# Design review: a minibinder for a Tylenchina receptor L-domain protein

Target, a receptor L-domain-containing protein from Tylenchina: MWPKMLRYFLIASFIYVFVSASDSSEEQEECKDFVHNLVVAESPKKNYPARITNLTGVLYTADVKPSCYNKRPNVYMPGYAKMIDGELHVERDFDLVKDGYLRMTVRGLDFDDPICLNGTSQFIALPDYFCRIELCNFIGIEMCHILQRKGIHTFEELEEKLHFNRTLVLPEPPSLLGISLLDLFSGEFNFVFALETEGQTILEVEVPTNDKYLQIGVA

Starting binder: NKKILKKILKTLTKTFQEQMEEKMKKLDDDDDDDDDNEKFSQKFFYIFQSILFSAAVKKLLKQ

The target's site was largely hydrophobic, including Met77, Met104, Val106, Phe130, Phe185 and Phe189, with loops that offered backbone hydrogen bonds. The binder had 63 residues, forming two helices joined by an acidic loop, so all higher residue numbers belong to the target. Every structure and binding effect described here was computed, not measured.

## Along the binder's second helix

The first variant applied N37S and A55L to the starting design, which could not be placed reliably on the target. In our computational screen, the pair was predicted to leave binding about unchanged. The placement stayed uncertain, and neither substitution was kept.

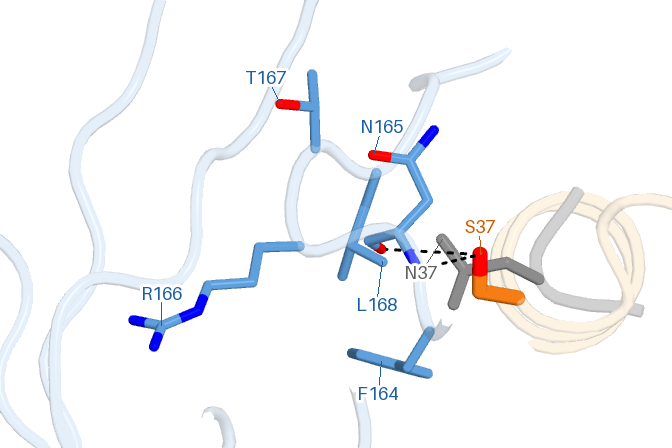
N37S near target Phe164 and Asn165, with the old side chain gray, the new one orange and target residues blue. In every panel, a dashed line is a polar contact in that particular model; the text goes by what most predictions agree on, which may be fewer bonds.

I47F, L52W and K62H put rings at three positions with no established partners. Together they weakened the predicted interaction. Added bulk may have been hard to accommodate, but no dependable structure showed this.

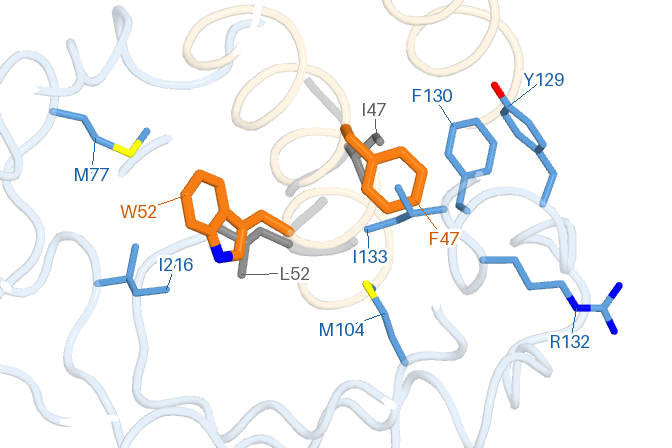
L52W and I47F near target Met77, Met104 and Phe130.

The N37E and F53P variant, also made from the start, lost predicted affinity. Its contacts were unresolved, although proline lacks a backbone amide hydrogen and could have disrupted the helix.

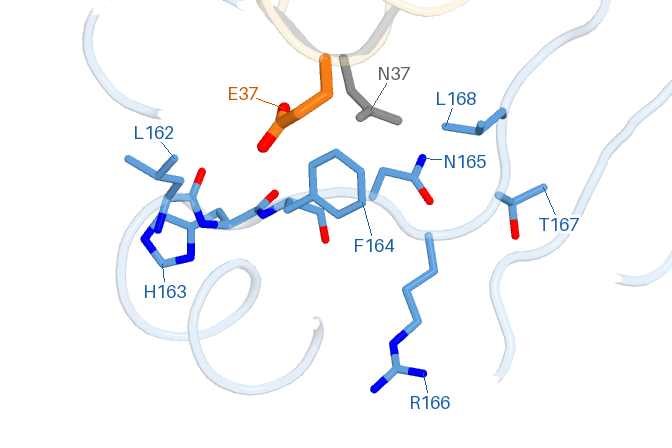
N37E near target Phe164, Asn165 and Arg166.

L12R in the first helix and I51T in the second replaced two hydrophobic residues. The pair was predicted to disfavor complex formation. No clear binding mode emerged, so lost nonpolar surface was only a possible cause.

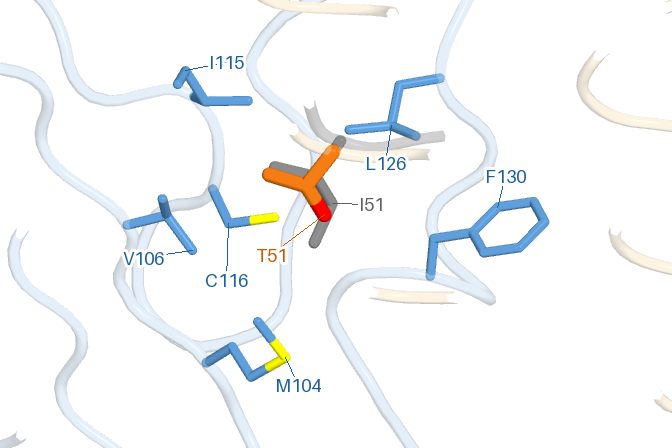
I51T near target Met104, Val106 and Phe130.

L52E and L61Y exchanged two leucines for an acid and an aromatic. With both introduced, modelled affinity fell, and the start remained the best design so far. The placement was again uncertain, but a charge at position 52 may have suited this greasy site poorly.

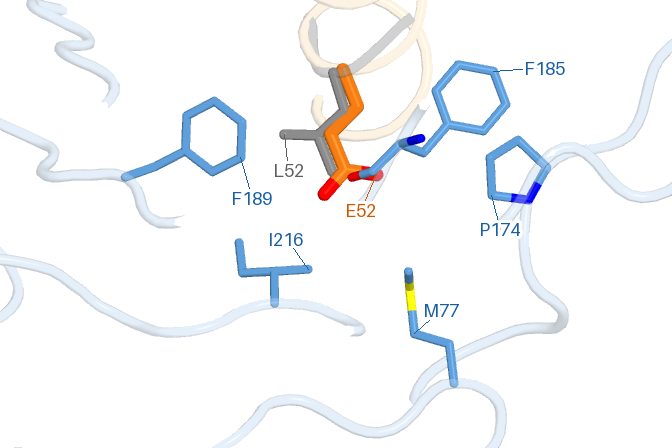
L52E near target Phe185, Phe189 and Ile216.

## The target surfaces around Met77 and Phe189

Q49M and A55M replaced a polar residue and a small one, neither with defined contacts. The pair was predicted to strengthen binding and became the best design so far. The binder now had a credible position, with Met49 against target Met77, Pro174 and Phe185, and Met55 against Phe111, Ile115 and Phe189. Flexible nonpolar chains probably fitted both patches, though their contributions were not separated.

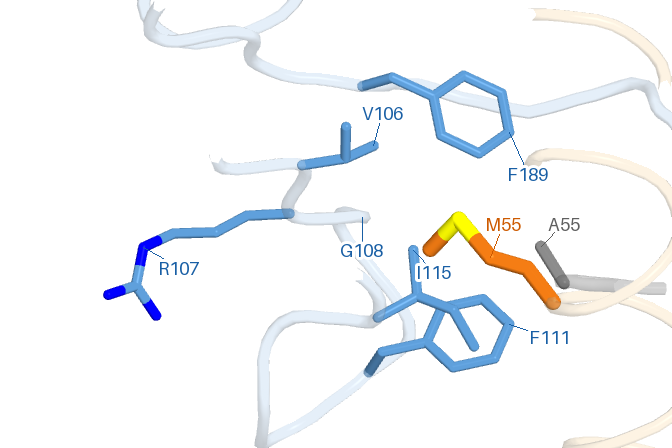
A55M near target Phe111, Ile115 and Phe189.

M55L altered that second patch, while A56K replaced an alanine resting on target Leu184. The modelled interaction stayed about the same, and the variant was set aside. Leu55 gained target Val106, Arg107 and Gly108 but left Phe111, and Lys56 hydrogen-bonded to the backbone of Asp183 and Ser186. Losses elsewhere, including binder Lys59's salt bridge to target Asp110, may have offset these gains.

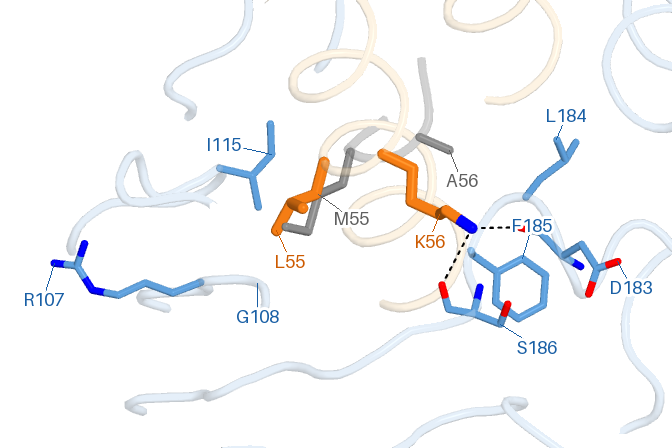
M55L and A56K near target Ile115, Asp183 and Ser186.

A56K was then paired with F45W, where phenylalanine had touched target Met77, Pro171 and Pro174. This variant gained predicted affinity and was carried forward. Trp45 gave up Pro174 but added Val75, Leu170 and Ile216, while Lys56 again bonded to the target backbone. The larger ring plausibly filled its hydrophobic patch better, although lysine could also have helped.

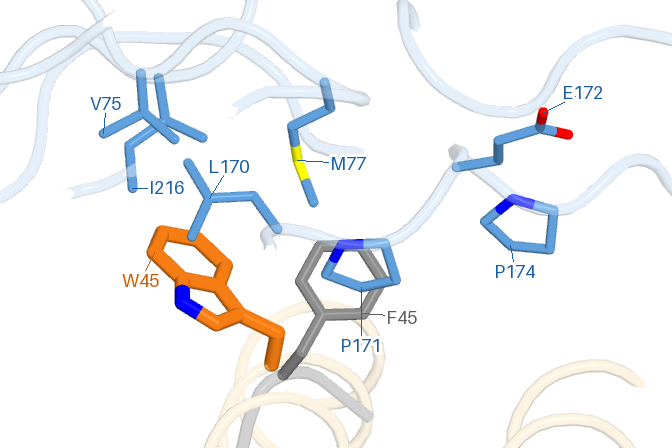
F45W near target Val75, Met77, Leu170 and Ile216.

E21V, K23V and M55F came together. Glu21 had hydrogen-bonded to target Tyr129 and touched Phe130, Lys23 had no lasting partner, and Met55 lay against the Phe189 patch. The combination was predicted to strongly disfavor complex formation. Val21 lost the hydrogen bond and the Phe130 contact, whereas Phe55 kept methionine's neighbors and added Gly108. The missing bond, an awkwardly rigid ring or valine's poor helix propensity could each have contributed.

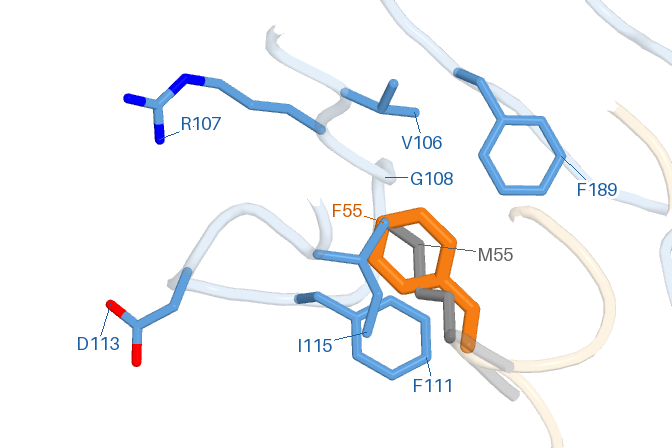
M55F near target Val106, Phe111 and Phe189.

## The target loops around Phe123 and Phe164, and the core between

N37S and S54N changed an asparagine bonded to the backbone of target Asn165 and a serine touching Phe123 and Leu126. With both introduced, computed affinity fell. Ser37 retained only its Phe164 contact, and Asn54 kept serine's partners. The lost bond or a larger polar group beside hydrophobic residues might have been responsible.

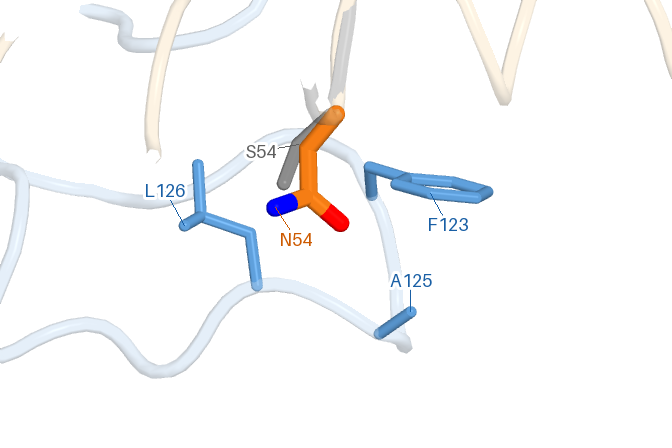
S54N near target Phe123, Ala125 and Leu126.

S41D and L52A replaced a serine against target Leu168 and a leucine against Phe185 and Phe189. The pair was predicted to weaken binding greatly. Asp41 only grazed Leu168 and Val169, Ala52 kept both phenylalanines, and the first helix lost contact with target Pro174 and Phe138. Thinner core packing and a charge beside nonpolar residues were both plausible causes.

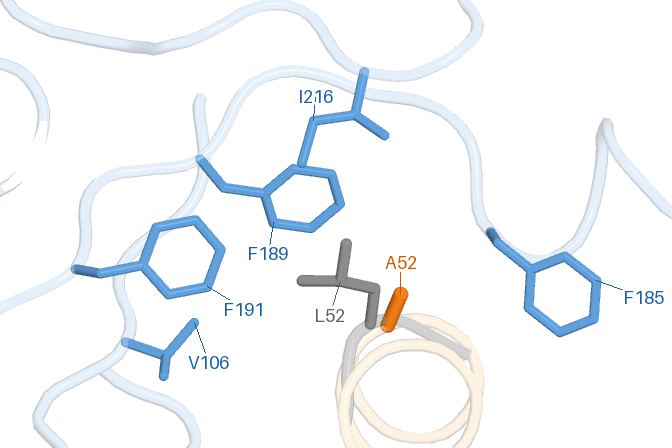
L52A near target Phe185, Phe189 and Phe191.

N37S returned with F40M and I47V. Phe40 had touched target Phe138, Ile139 and Gly140, and Ile47 had touched Phe130 and Phe138. The trio strengthened the predicted interaction and became the best design so far. Met40 lay against Ile139 and Phe164, Val47 kept its partners, and binder Ser41 gained a hydrogen bond to the target's Val169 backbone. Ser37 preserved the Asn165 bond this time, so slimmer side chains may have let the helix seat better.

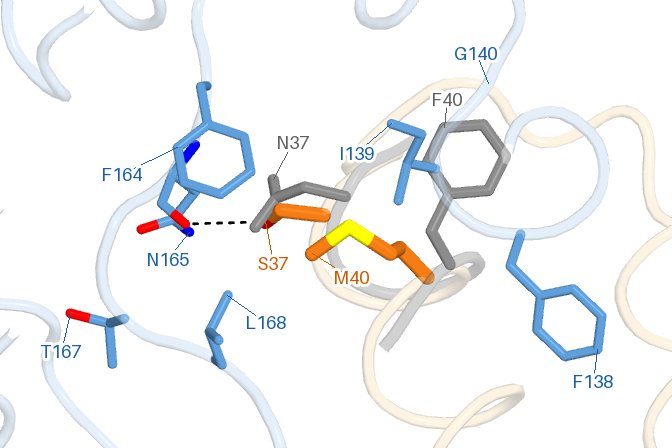
F40M and N37S near target Ile139, Phe164 and Asn165.

D31G changed a loop residue with no persistent target contact, and S54N again changed the serine beside target Phe123 and Leu126. The variant lost predicted affinity. Asn54 kept those neighbors, but binder Gln17 left target Phe130. Two setbacks involving S54N suggested that asparagine fitted poorly, although it was never tested alone.

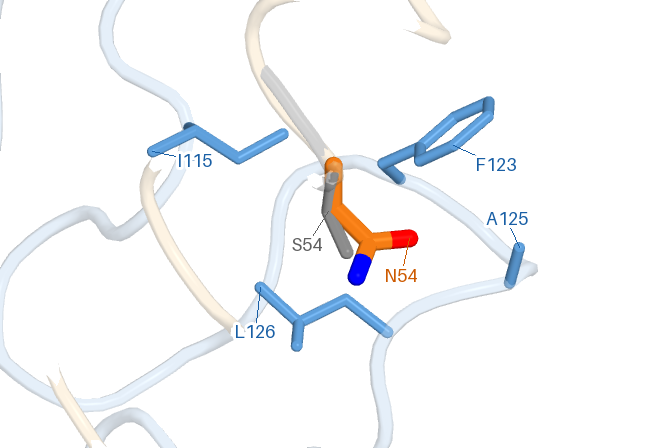
S54N near target Ile115, Phe123 and Leu126.

## The first helix and the rim of the interface

K10L replaced a lysine with no regular partner, and Q42A shortened a glutamine lying on target Pro171. The pair was predicted to favor complex formation, and both were kept. Leu10 merely brushed target Phe123 and Ala125, and Ala42 hardly reached Pro171. These contacts did not explain the gain, though better helix stability might have.

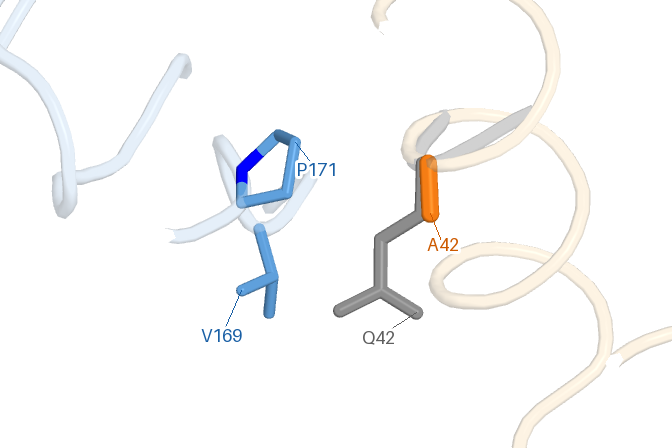
Q42A near target Val169 and Pro171.

L27V, E38Q and S50A followed. Leu27 had no stable target contact, Glu38 touched target Val169, and Ser50 touched Phe130. With all three introduced, predicted affinity held roughly steady, and none was kept. Gln38 hydrogen-bonded to the backbone of Thr167 and Val169, and Ala50 stayed on Phe130. Binder Asp36 came close to target Glu142, and that repulsion may have cancelled any benefit.

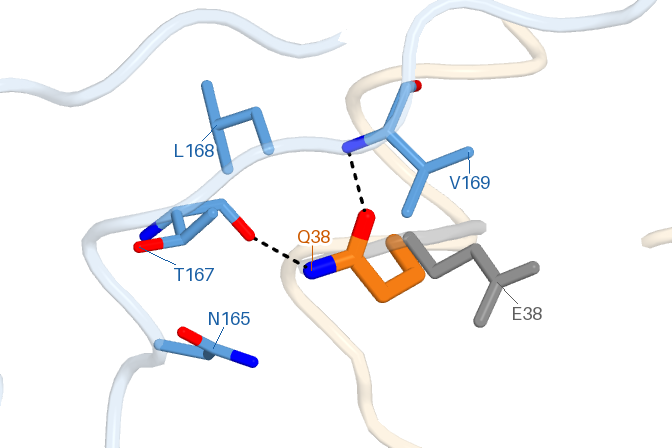
E38Q near target Thr167, Leu168 and Val169.

F16V and Q17V replaced a ring against target Pro174, Leu181 and Phe185 and an amide bonded to the Ala125 backbone. The pair was predicted to leave binding about unchanged and was not adopted. Val16 only skimmed Leu181, while Val17 lost the bond and lay against Pro127 and Phe130. New packing by binder Thr13, Met24 and Met49 perhaps compensated.

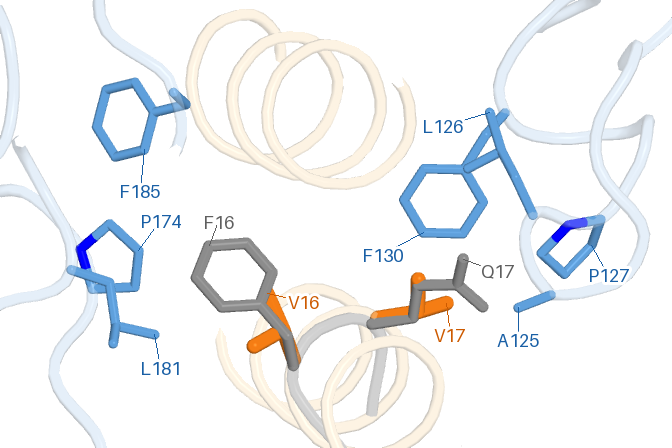
Q17V and F16V near target Pro127, Phe130 and Leu181.

## The whole interface

The best design overall carried K10L, N37S, F40M, Q42A, F45W, I47V, Q49M, A55M and A56K: NKKILKKILLTLTKTFQEQMEEKMKKLDDDDDDDDDSEKMSAKFWYVFMSILFSMKVKKLLKQ

It was predicted to bind far better than the start, with a confidently modelled interface.

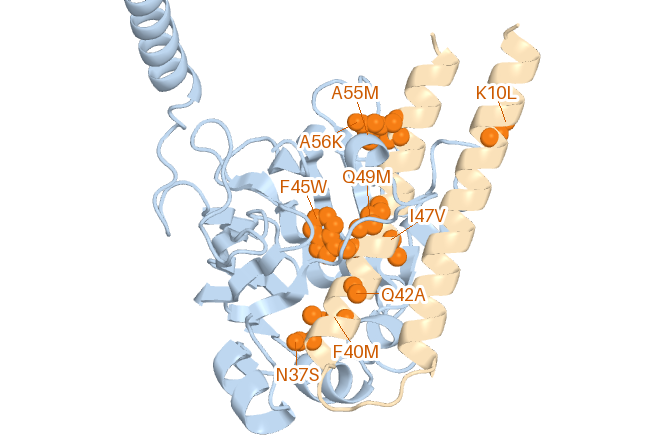
The final complex, with the target pale blue, the binder pale orange and side chains that differ from the start as orange spheres.

The predictions favored a long hydrophobic face on the binder's second helix. Phe44, Phe48 and Ile51 covered the target surface around Leu102, Met104 and Val106. The favored designs added a large aromatic at position 45, methionine at 49 and methionine or leucine at 55, while keeping leucine at 52. They also had flexible Met40, compact Val47 and small Ser54.

Around that core, the predictions favored polar residues that bonded to the target backbone, at binder positions 37, 41, 43, 56, 58 and 59, along with Glu21 facing target Tyr129. Extra hydrogen bonds did not always improve a variant.

The predictions argued against shrinking, charging or greatly enlarging Leu52, and against aspartate at 41, threonine at 51, proline at 53, asparagine at 54, or phenylalanine at 55 combined with valines at 21 and 23. All of these preferences came from variants with several substitutions, so each remained an inference.